# Shaping a minibinder against a Rhabditida acireductone dioxygenase

A methionine on a β-strand marks this site on probable inactive acireductone dioxygenase 1 from Rhabditida. It offers a binder both a flexible, nonpolar side chain to lean on and a backbone available for hydrogen bonds. Around it lie neighbouring strands, a lysine-bearing helix and a loop.

Target sequence: MQIWHMEPFPCGDRRLPHHVFPPKKITTTQLGQLAGVQYYKVDLDDTASMKKRLSAVKTEKNVTFTDMFTVSETMLEFDDKMEQFYEPQVQKEDVISLVVEGTCYYDVEPEDDSWIRVQVEKGDLIVIPKGLSHRFTTTPQNFVKIQRFFSRKVEGNQG

Starting minibinder, 64 residues in length: GLSFDDIARVLNFFNEEFGPDTRITLDEAIDIYERQREANEFASGRSPEEEARDLFILLLFYAD

Predicted structure:
Amino acid sequence: MQIWHMEPFPCGDRRLPHHVFPPKKITTTQLGQLAGVQYYKVDLDDTASMKKRLSAVKTEKNVTFTDMFTVSETMLEFDDKMEQFYEPQVQKEDVISLVVEGTCYYDVEPEDDSWIRVQVEKGDLIVIPKGLSHRFTTTPQNFVKIQRFFSRKVEGNQG
Amino acid sequence: GLSFDDIARVLNFFNEEFGPDTRITLDEAIDIYERQREANEFASGRSPEEEARDLFILLLFYAD
Repeated sequence: MQIWHMEPFPCGDRRLPHHVFPPKKITTTQLGQLAGVQYYKVDLDDTASMKKRLSAVKTEKNVTFTDMFTVSETMLEFDDKMEQFYEPQVQKEDVISLVVEGTCYYDVEPEDDSWIRVQVEKGDLIVIPKGLSHRFTTTPQNFVKIQRFFSRKVEGNQG
Repeated sequence: GLSFDDIARVLNFFNEEFGPDTRITLDEAIDIYERQREANEFASGRSPEEEARDLFILLLFYAD
């Protein structure tokens, strides 16, 4: 997982890195201090270790269900969906995502108009706290598979 | 998509790795798979092998 401050007025493709210049990298500890975002490393190549980690997350975050969500170029209405995902949003529950394959960006806004970009890669589990403004995009490869974890079932509500 | 027989094979493979004490029934595995398809209703081009792998990972979460 790589983390950086975004440039204040990013131009061009949202899927480019957009770091400030010179680059200002952030540690996972600093991300927690700045934004309350938590990070866990999951070894996806060790199913016993993975099962143990998922069990711990289930208990710690009161997770009740999970799904696997794929973003790819073959998605129906791909351009509209990508635009929708990049709209800043706030959730009433923690956003808990494990990247199983590919790469994505989660951007978080702990201070108005001050974005931190989190590059989430295979085996990275990220927890975005409820109430934190965030948005989502892929890298230029336009592919990520994410296991999502929910503390309560969404009952036909808009995502 | 996966047939019921495909889902049964994934569940059997999971039970062989983690033993017979798993509490996931075939009906529950089918329900997990069907909810998974709803979550990805706009996705296309996913192979049965990909869907089977995804189901196996989901079973890791639901197995005690």

Nothing here is measured: the structures are predictions, and every change in binding is a computational model's judgement of them. Each design is made from the parent sequence, meaning the best so far, and compared with it. Mutated residues always belong to the binder, and the residues they touch belong to the target.

## The third helix and its flanks

The first design puts isoleucine in place of Arg53 and leucine in place of Phe61, both on the binder's third helix. Arg53 sits near the like charge of target Lys145, while Phe61 nestles among Lys58, Val63, Thr64, Phe65, Thr66 and Phe149. The pair underperforms the parent sequence in silico by a wide margin, and no reliable binding arrangement emerges. Leucine may be too small to replace the ring, though either mutation could contribute.

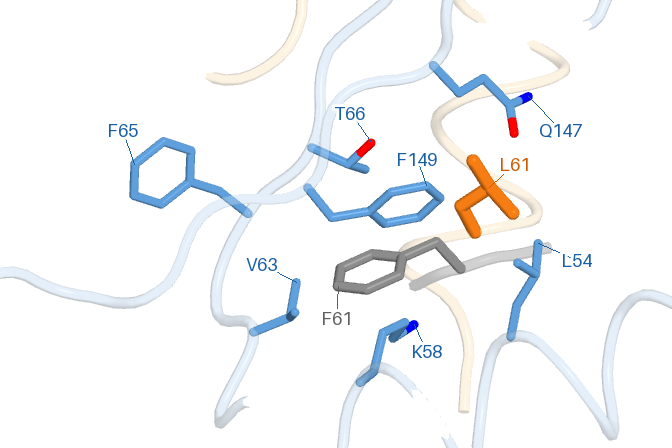
Leucine (orange) in place of binder Phe61 (gray), with target residues including Lys58, Phe65 and Phe149 in blue. Here and below, any dashes link polar atoms that lie close in one sampled model; the discussion ignores those that don't recur across predictions.

Next come threonine in place of Asn40, which hydrogen-bonds from the second helix to the backbone of target Met68 and Thr70, and arginine in place of Leu60, which rests on Met50 and Lys51. This design underperforms in silico. Thr40 only grazes Met68, Arg60 keeps just Met50, and binder Ser44 loses its hydrogen bonds to target Thr74. Extra packing by binder Phe42 apparently cannot make up for these losses.

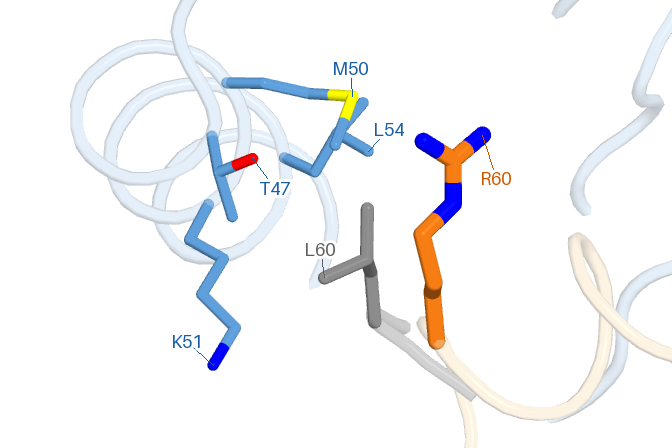
Arginine in place of binder Leu60, beside target Thr47, Met50, Lys51 and Leu54.

Binder Phe42, in a loop, pairs backbones with target Leu76 and lies against Leu76 and Lys81. Leucine in place of Phe42 is combined with phenylalanine in place of Leu60, the partner of Met50 and Lys51. In silico, the result underperforms, and its placement on the target is uncertain. Both positions stay hydrophobic, which suggests that shape matters in at least one.

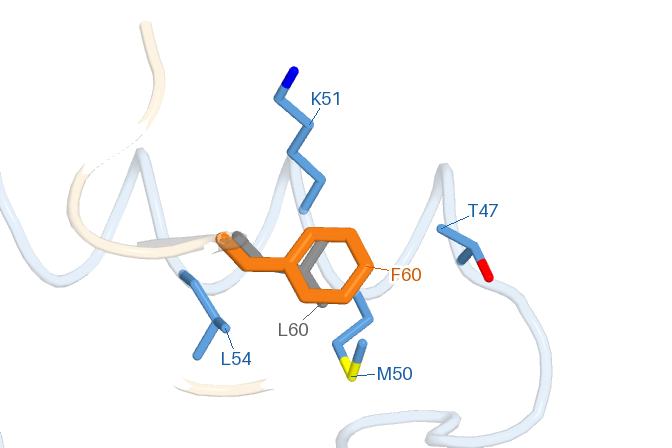
Phenylalanine in place of binder Leu60, beside target Thr47, Met50, Lys51 and Leu54.

Another design carries tyrosine in place of Phe18, serine in place of Leu58 and threonine in place of Asp64. Phe18, on the first helix, touches target Lys51; Leu58 covers Thr66 and Asp67; the terminal Asp64 brushes Lys51 and Lys58. It underperforms badly in silico, with no dependable complex. Losing leucine's nonpolar cover over the strand is one plausible cause.

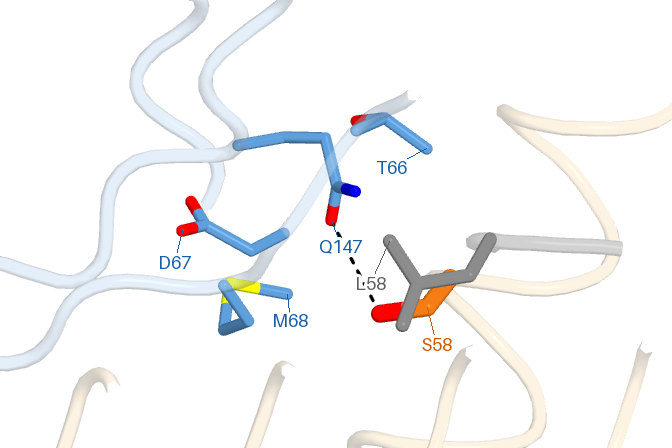
Serine in place of binder Leu58, with target Thr66, Asp67, Met68 and Gln147.

Alanine in place of Glu17, which has no lasting target contact, accompanies arginine in place of Glu50, which forms a salt bridge from the third helix to target Lys145. The parent sequence outperforms this design in silico. Ala17 remains unengaged and Arg50 hardly reaches Lys145, so reversing the charge opposite that lysine is the likely cost.

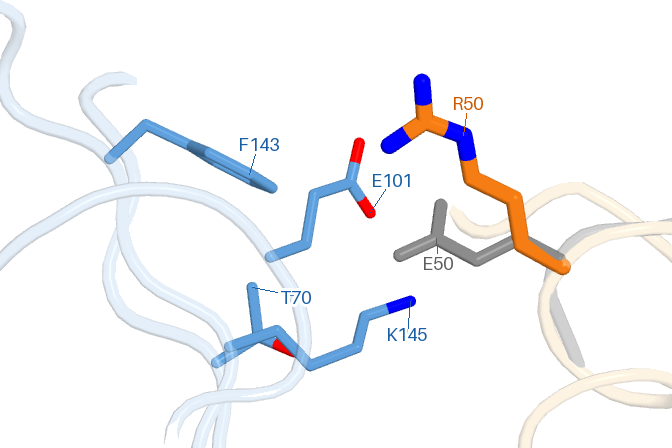
Arginine in place of binder Glu50, near target Thr70, Glu101, Phe143 and Lys145.

The following design has asparagine in place of Ser44, the loop residue hydrogen-bonded to target Thr74, and glutamate in place of Leu58, over Thr66 and Asp67. It underperforms in silico. Asn44 merely skims Thr74 and Leu76, Glu58 lies against Asp67 and Met68, and binder Gln36 lets go of Met68. The lost hydrogen bonds and an acid beside an acid may both count against it.

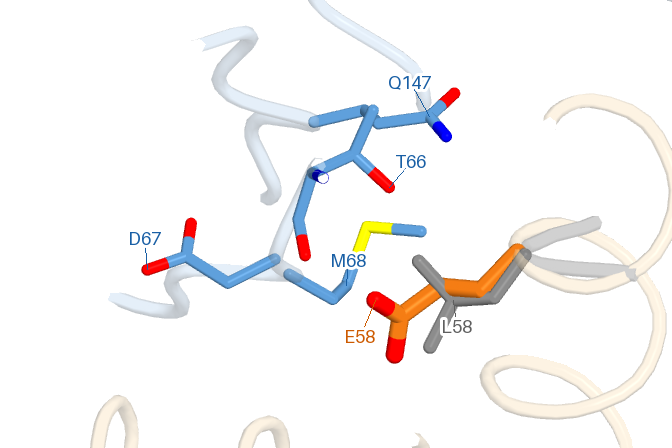
Glutamate in place of binder Leu58, with target Thr66, Asp67, Met68 and Gln147.

## Between the target's strands and helix

Leucine in place of Phe14 changes a first-helix residue with no regular partner, while phenylalanine in place of Ile57 changes a third-helix residue touching target Met68. Together they outperform the starting sequence in silico by a large margin, and both enter the parent sequence. Leu14 stays out of contact, but Phe57 spans target Met50, Met68 and Val100, and its backbone hydrogen-bonds to Gln147. Methionines mould well around aromatic rings, so fuller packing probably outweighs the hydrogen bonds that binder Asn40 loses. An indirect contribution from Leu14 remains possible.

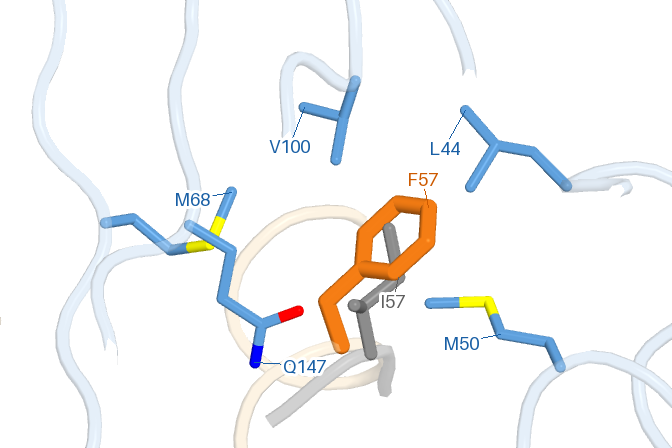
Phenylalanine in place of binder Ile57, among target Leu44, Met50, Met68, Val100 and Gln147.

Leucine in place of Phe61 returns, now with glutamate in place of Ala63. The ring occupies its pocket between target Lys58 and Phe149, and the Ala63 backbone hydrogen-bonds to Lys51. In silico this design greatly underperforms and cannot be placed with confidence. That both Leu61 designs behave this way points toward a need for the ring, although neither isolates it.

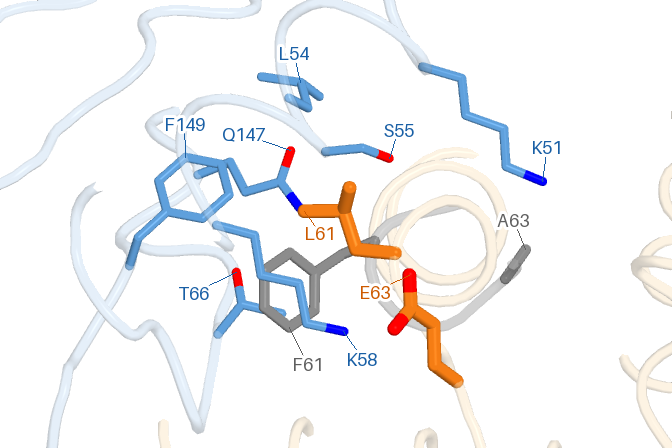
Leucine in place of binder Phe61 and glutamate in place of Ala63, near target Lys51, Lys58 and Phe149.

Along the third helix, one design sets isoleucine in place of Arg53, leucine in place of Asp54 and asparagine in place of Phe57. Arg53 grazes target Glu101, Asp54 touches Met68 and pairs with the charge of Lys145, and Phe57 covers Met50, Met68 and Val100. The combination underperforms severely in silico, leaving no trustworthy structure. Removing a salt bridge and a large nonpolar contact together probably leaves too little to hold the helix.

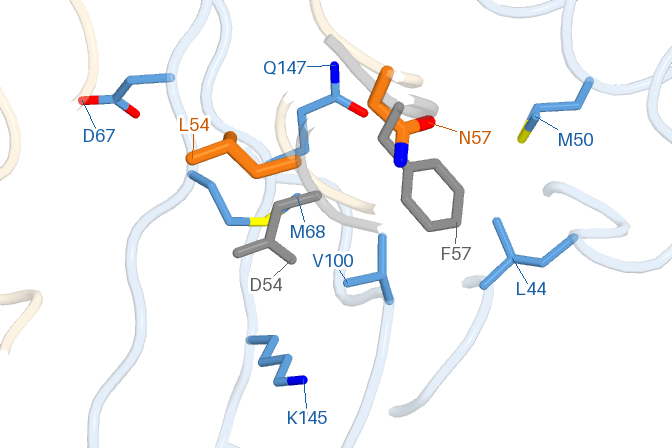
Asparagine in place of binder Phe57 and leucine in place of Asp54, with target Met50, Met68, Val100 and Lys145.

Tyrosine in place of Phe18, which now meets target Thr47, Ala48 and Lys51, is paired with phenylalanine in place of Asp54, the neighbour of Met68 and Lys145. The parent sequence far outperforms this pair in silico. No clear binding mode is found, but phenylalanine cannot form a salt bridge, which may be part of the explanation.

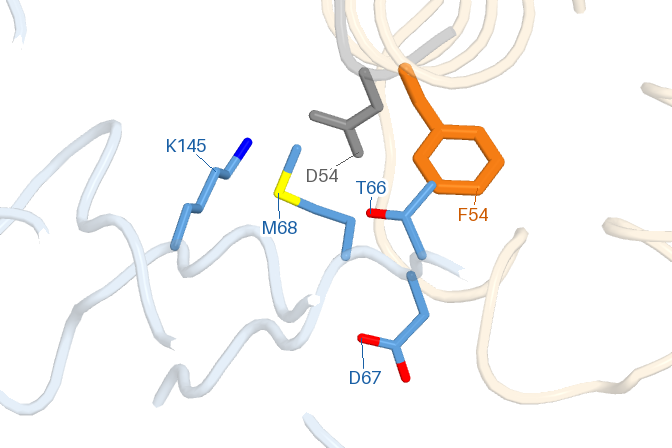
Phenylalanine in place of binder Asp54, near target Thr66, Asp67, Met68 and Lys145.

Next are tyrosine in place of Phe57, on the target's methionine patch, and asparagine in place of Leu58, along target Thr66 to Met68. The design underperforms heavily in silico and yields no convincing complex. Each mutation brings a polar group where a nonpolar side chain was packed, and burying such groups without partners is likely to be costly.

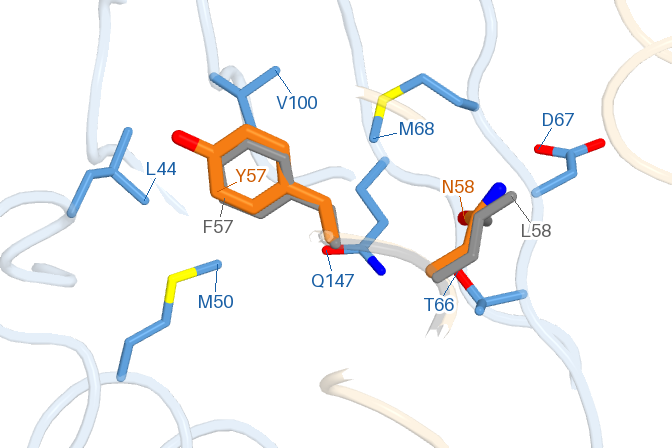
Tyrosine in place of binder Phe57 and asparagine in place of Leu58, with target Met50, Thr66, Met68 and Val100.

Threonine in place of Leu58, on that same strand, comes with aspartate in place of Ala63, whose backbone bonds to target Lys51. In silico, the two underperform. Asp63 gains a salt bridge to Lys51, but Thr58 makes only glancing contacts and binder Phe57 slips off target Met68. The added charge pair seems not to repay the lost packing.

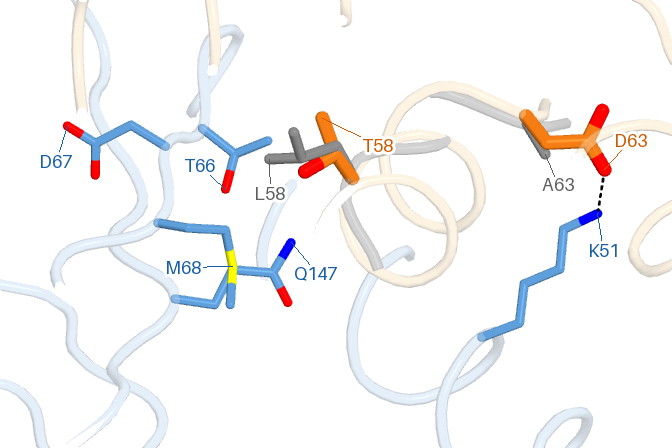
Threonine in place of binder Leu58 and aspartate in place of Ala63, with target Lys51, Thr66 and Met68.

A further design introduces asparagine in place of Phe56, threonine in place of Phe61 and lysine in place of Ala63. The old residues meet target Thr47, the Phe149 pocket and Lys51, respectively. It underperforms by a long way in silico. The binder shifts: Asn56 and Lys63 find no steady partners, Thr61 moves to target Met50, Leu54 and Gln147, and binder Phe18 disengages. This fits the idea that Phe61 helps hold the helix in register.

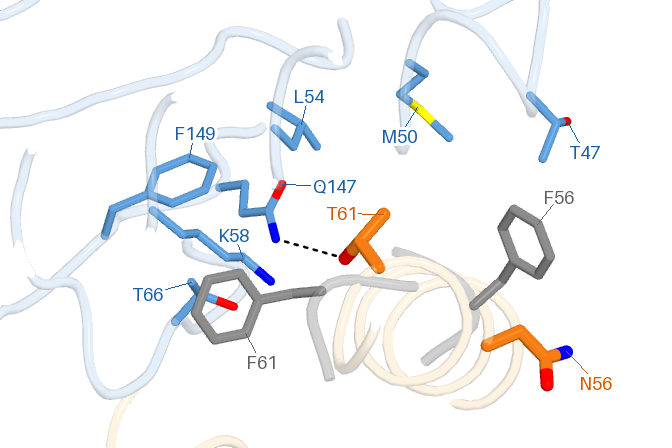
Threonine in place of binder Phe61 and asparagine in place of Phe56, near target Thr47, Met50, Leu54 and Gln147.

## The second helix and its loop

Valine in place of Ala39 and valine in place of Ala43 enlarge residues in the second helix and the loop after it. Ala39 just brushes target Gln158, and Ala43 has no consistent contact. This design outperforms in silico and becomes the parent sequence. Val39 settles against target Asp67 and Phe69, Val43 meets Met75, and binder Asn40 regains its hydrogen bonds to the Met68 and Thr70 backbone. The added bulk plausibly fills gaps and steadies this edge, though the valines' separate shares are unknown.

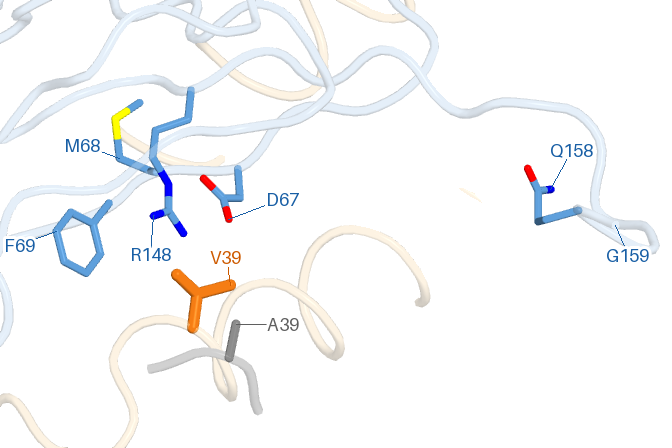
Valine in place of binder Ala39, near target Asp67, Met68, Phe69 and Gln158.

The next design combines leucine in place of Phe18, asparagine in place of Gln36 and histidine in place of Phe42. Phe18 touches target Thr47, Ala48 and Lys51; Gln36 lies on Met68 and bonds to its backbone; Phe42 meets Leu76 and Lys81. The trio outperforms in silico, and all three are carried forward. Leu18 retains Thr47 and Lys51, Asn36 preserves the hold on Met68, and His42 contacts Phe69, Met75 and Lys81 while keeping the backbone pairing with Leu76. Binder Glu17 also gains a hydrogen bond to target Thr47. Slightly smaller side chains may let the surfaces settle together, but no single mutation can be credited.

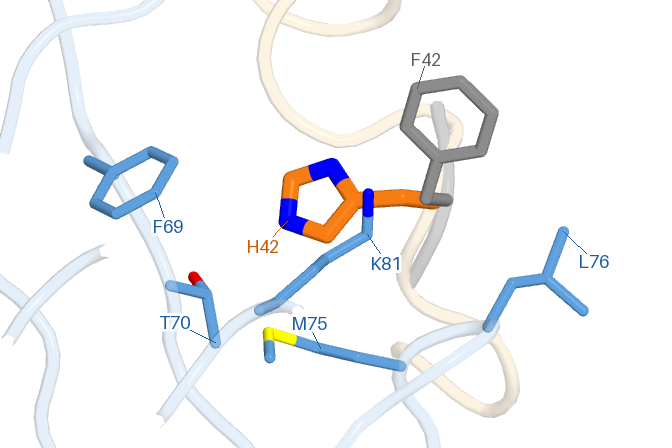
Histidine in place of binder Phe42, among target Phe69, Thr70, Met75, Leu76 and Lys81.

## Around target Thr47 and Lys145

Aspartate in place of Glu17, proline in place of Ser44 and glutamate in place of Arg46 arrive together. Glu17 bonds to target Thr47, the Ser44 backbone bonds to Thr74, and Arg46, in the loop, has no settled partner. The design underperforms in silico. Asp17 keeps Thr47, but Pro44 loses the Thr74 bond. Glu46 bonds to Thr70 and forms a salt bridge with Lys145 as binder Glu50 loses its own, so it appears to trade one bridge for another.

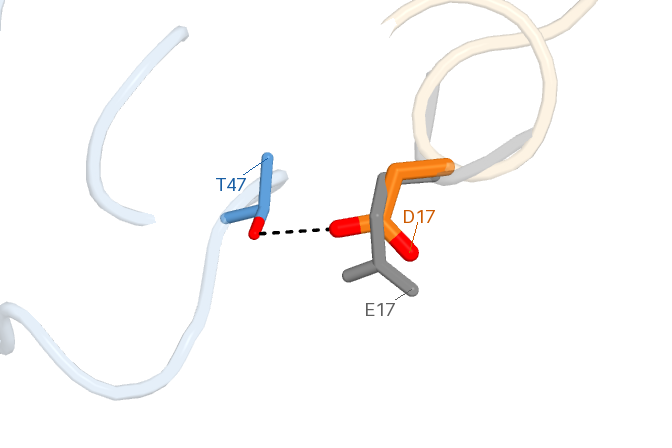
Aspartate in place of binder Glu17, beside target Thr47.

Aspartate in place of Glu17, at target Thr47, and glutamate in place of the unengaged Arg46 are now joined by alanine in place of Glu49, also out of contact. This set underperforms sharply in silico. Asp17 still holds Thr47, Glu46 scarcely reaches Thr70 and Lys145, Ala49 stays free, and binder Leu60 loses a backbone hydrogen bond to target Lys51. These modest changes do not explain so large a drop.

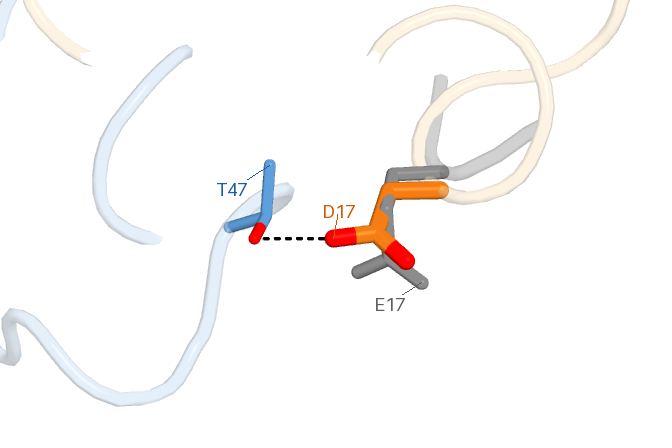
Target Thr47 with aspartate in place of binder Glu17.

Another design has glycine in place of Arg23, methionine in place of Ala52 and tyrosine in place of Phe56. Of the old residues, only Phe56 consistently touches the target, at Thr47. In silico it roughly matches the parent sequence, which is retained. Tyr56 hydrogen-bonds to Thr47 while Gly23 and Met52 stay clear, suggesting an even exchange of packing for a polar contact.

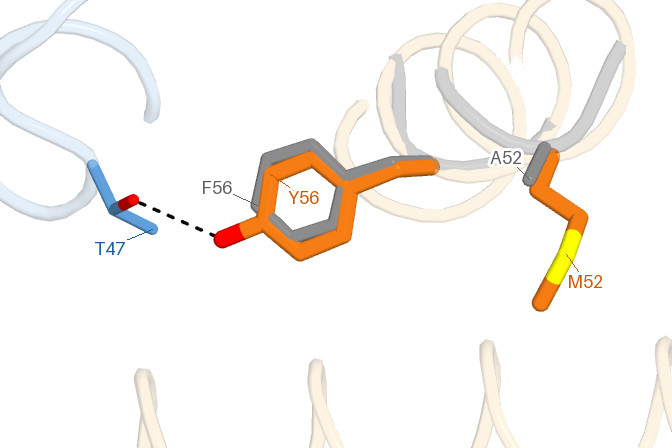
Tyrosine in place of binder Phe56 and methionine in place of Ala52, with target Thr47.

Leucine in place of Asn36, glutamate in place of Asp54 and lysine in place of Ala63 alter residues that bond to target Met68, Lys145 and Lys51, respectively. The parent sequence outperforms the result in silico. Glu54 and Lys63 keep the old contacts, but Leu36 touches Met68 without bonding to its backbone. A salt bridge from binder Arg53 to target Glu101 also goes, as does the backbone bond from binder Phe61 to target Lys58. Losing the amide that glutamine and asparagine both supply at position 36 is one likely cause.

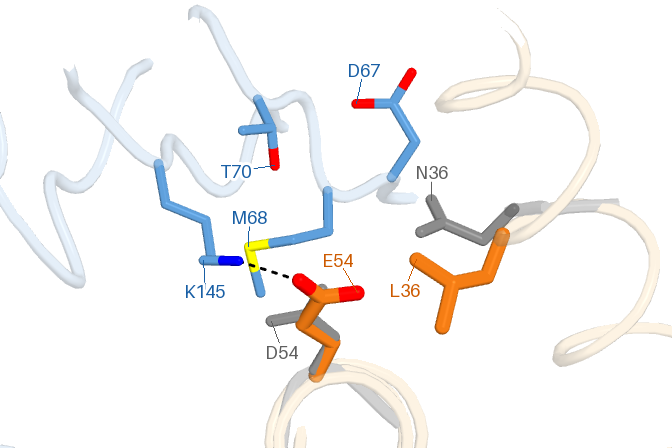
Glutamate in place of binder Asp54 and leucine in place of Asn36, with target Asp67, Met68, Thr70 and Lys145.

## The whole interface

The best design overall carries Leu14, Leu18, Asn36, Val39, His42, Val43 and Phe57. It far outperforms the starting sequence in silico, and its interface is predicted with confidence.

Final sequence: GLSFDDIARVLNFLNEELGPDTRITLDEAIDIYERNREVNEHVSGRSPEEEARDLFFLLLFYAD

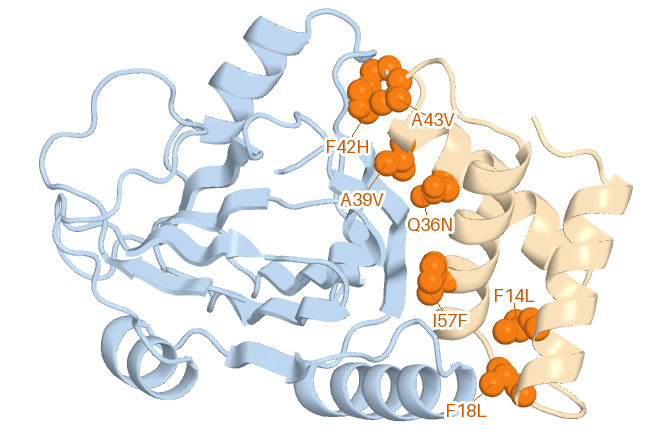
The final complex, with the target pale blue, the binder pale orange and side chains that differ from the start as orange spheres.

The predictions favor a third helix with a hydrophobic face: phenylalanine at 57 for target Met50, Met68 and Val100, phenylalanine at 61 for the pocket beside Phe149, and leucines at 58 and 60 for the adjoining strand and helix. They also favor acidic side chains at binder positions 50 and 54, facing target Lys145.

On the second helix and its loop, the preferred designs have amides at 36 and 40 to bond with the target's strand backbone, valines at 39 and 43, and histidine at 42. They also preserve the backbone hydrogen bonds from binder positions 42 and 44 to target Leu76 and Thr74.

Because the mutations come in groups, the lesson for any one position is an inference. On that footing, the predictions argue against smaller side chains at binder position 61, polar ones at 57 or 58, a positive charge at 50 and nonpolar ones at 54, and against adding a salt bridge at the expense of existing packing or backbone hydrogen bonds.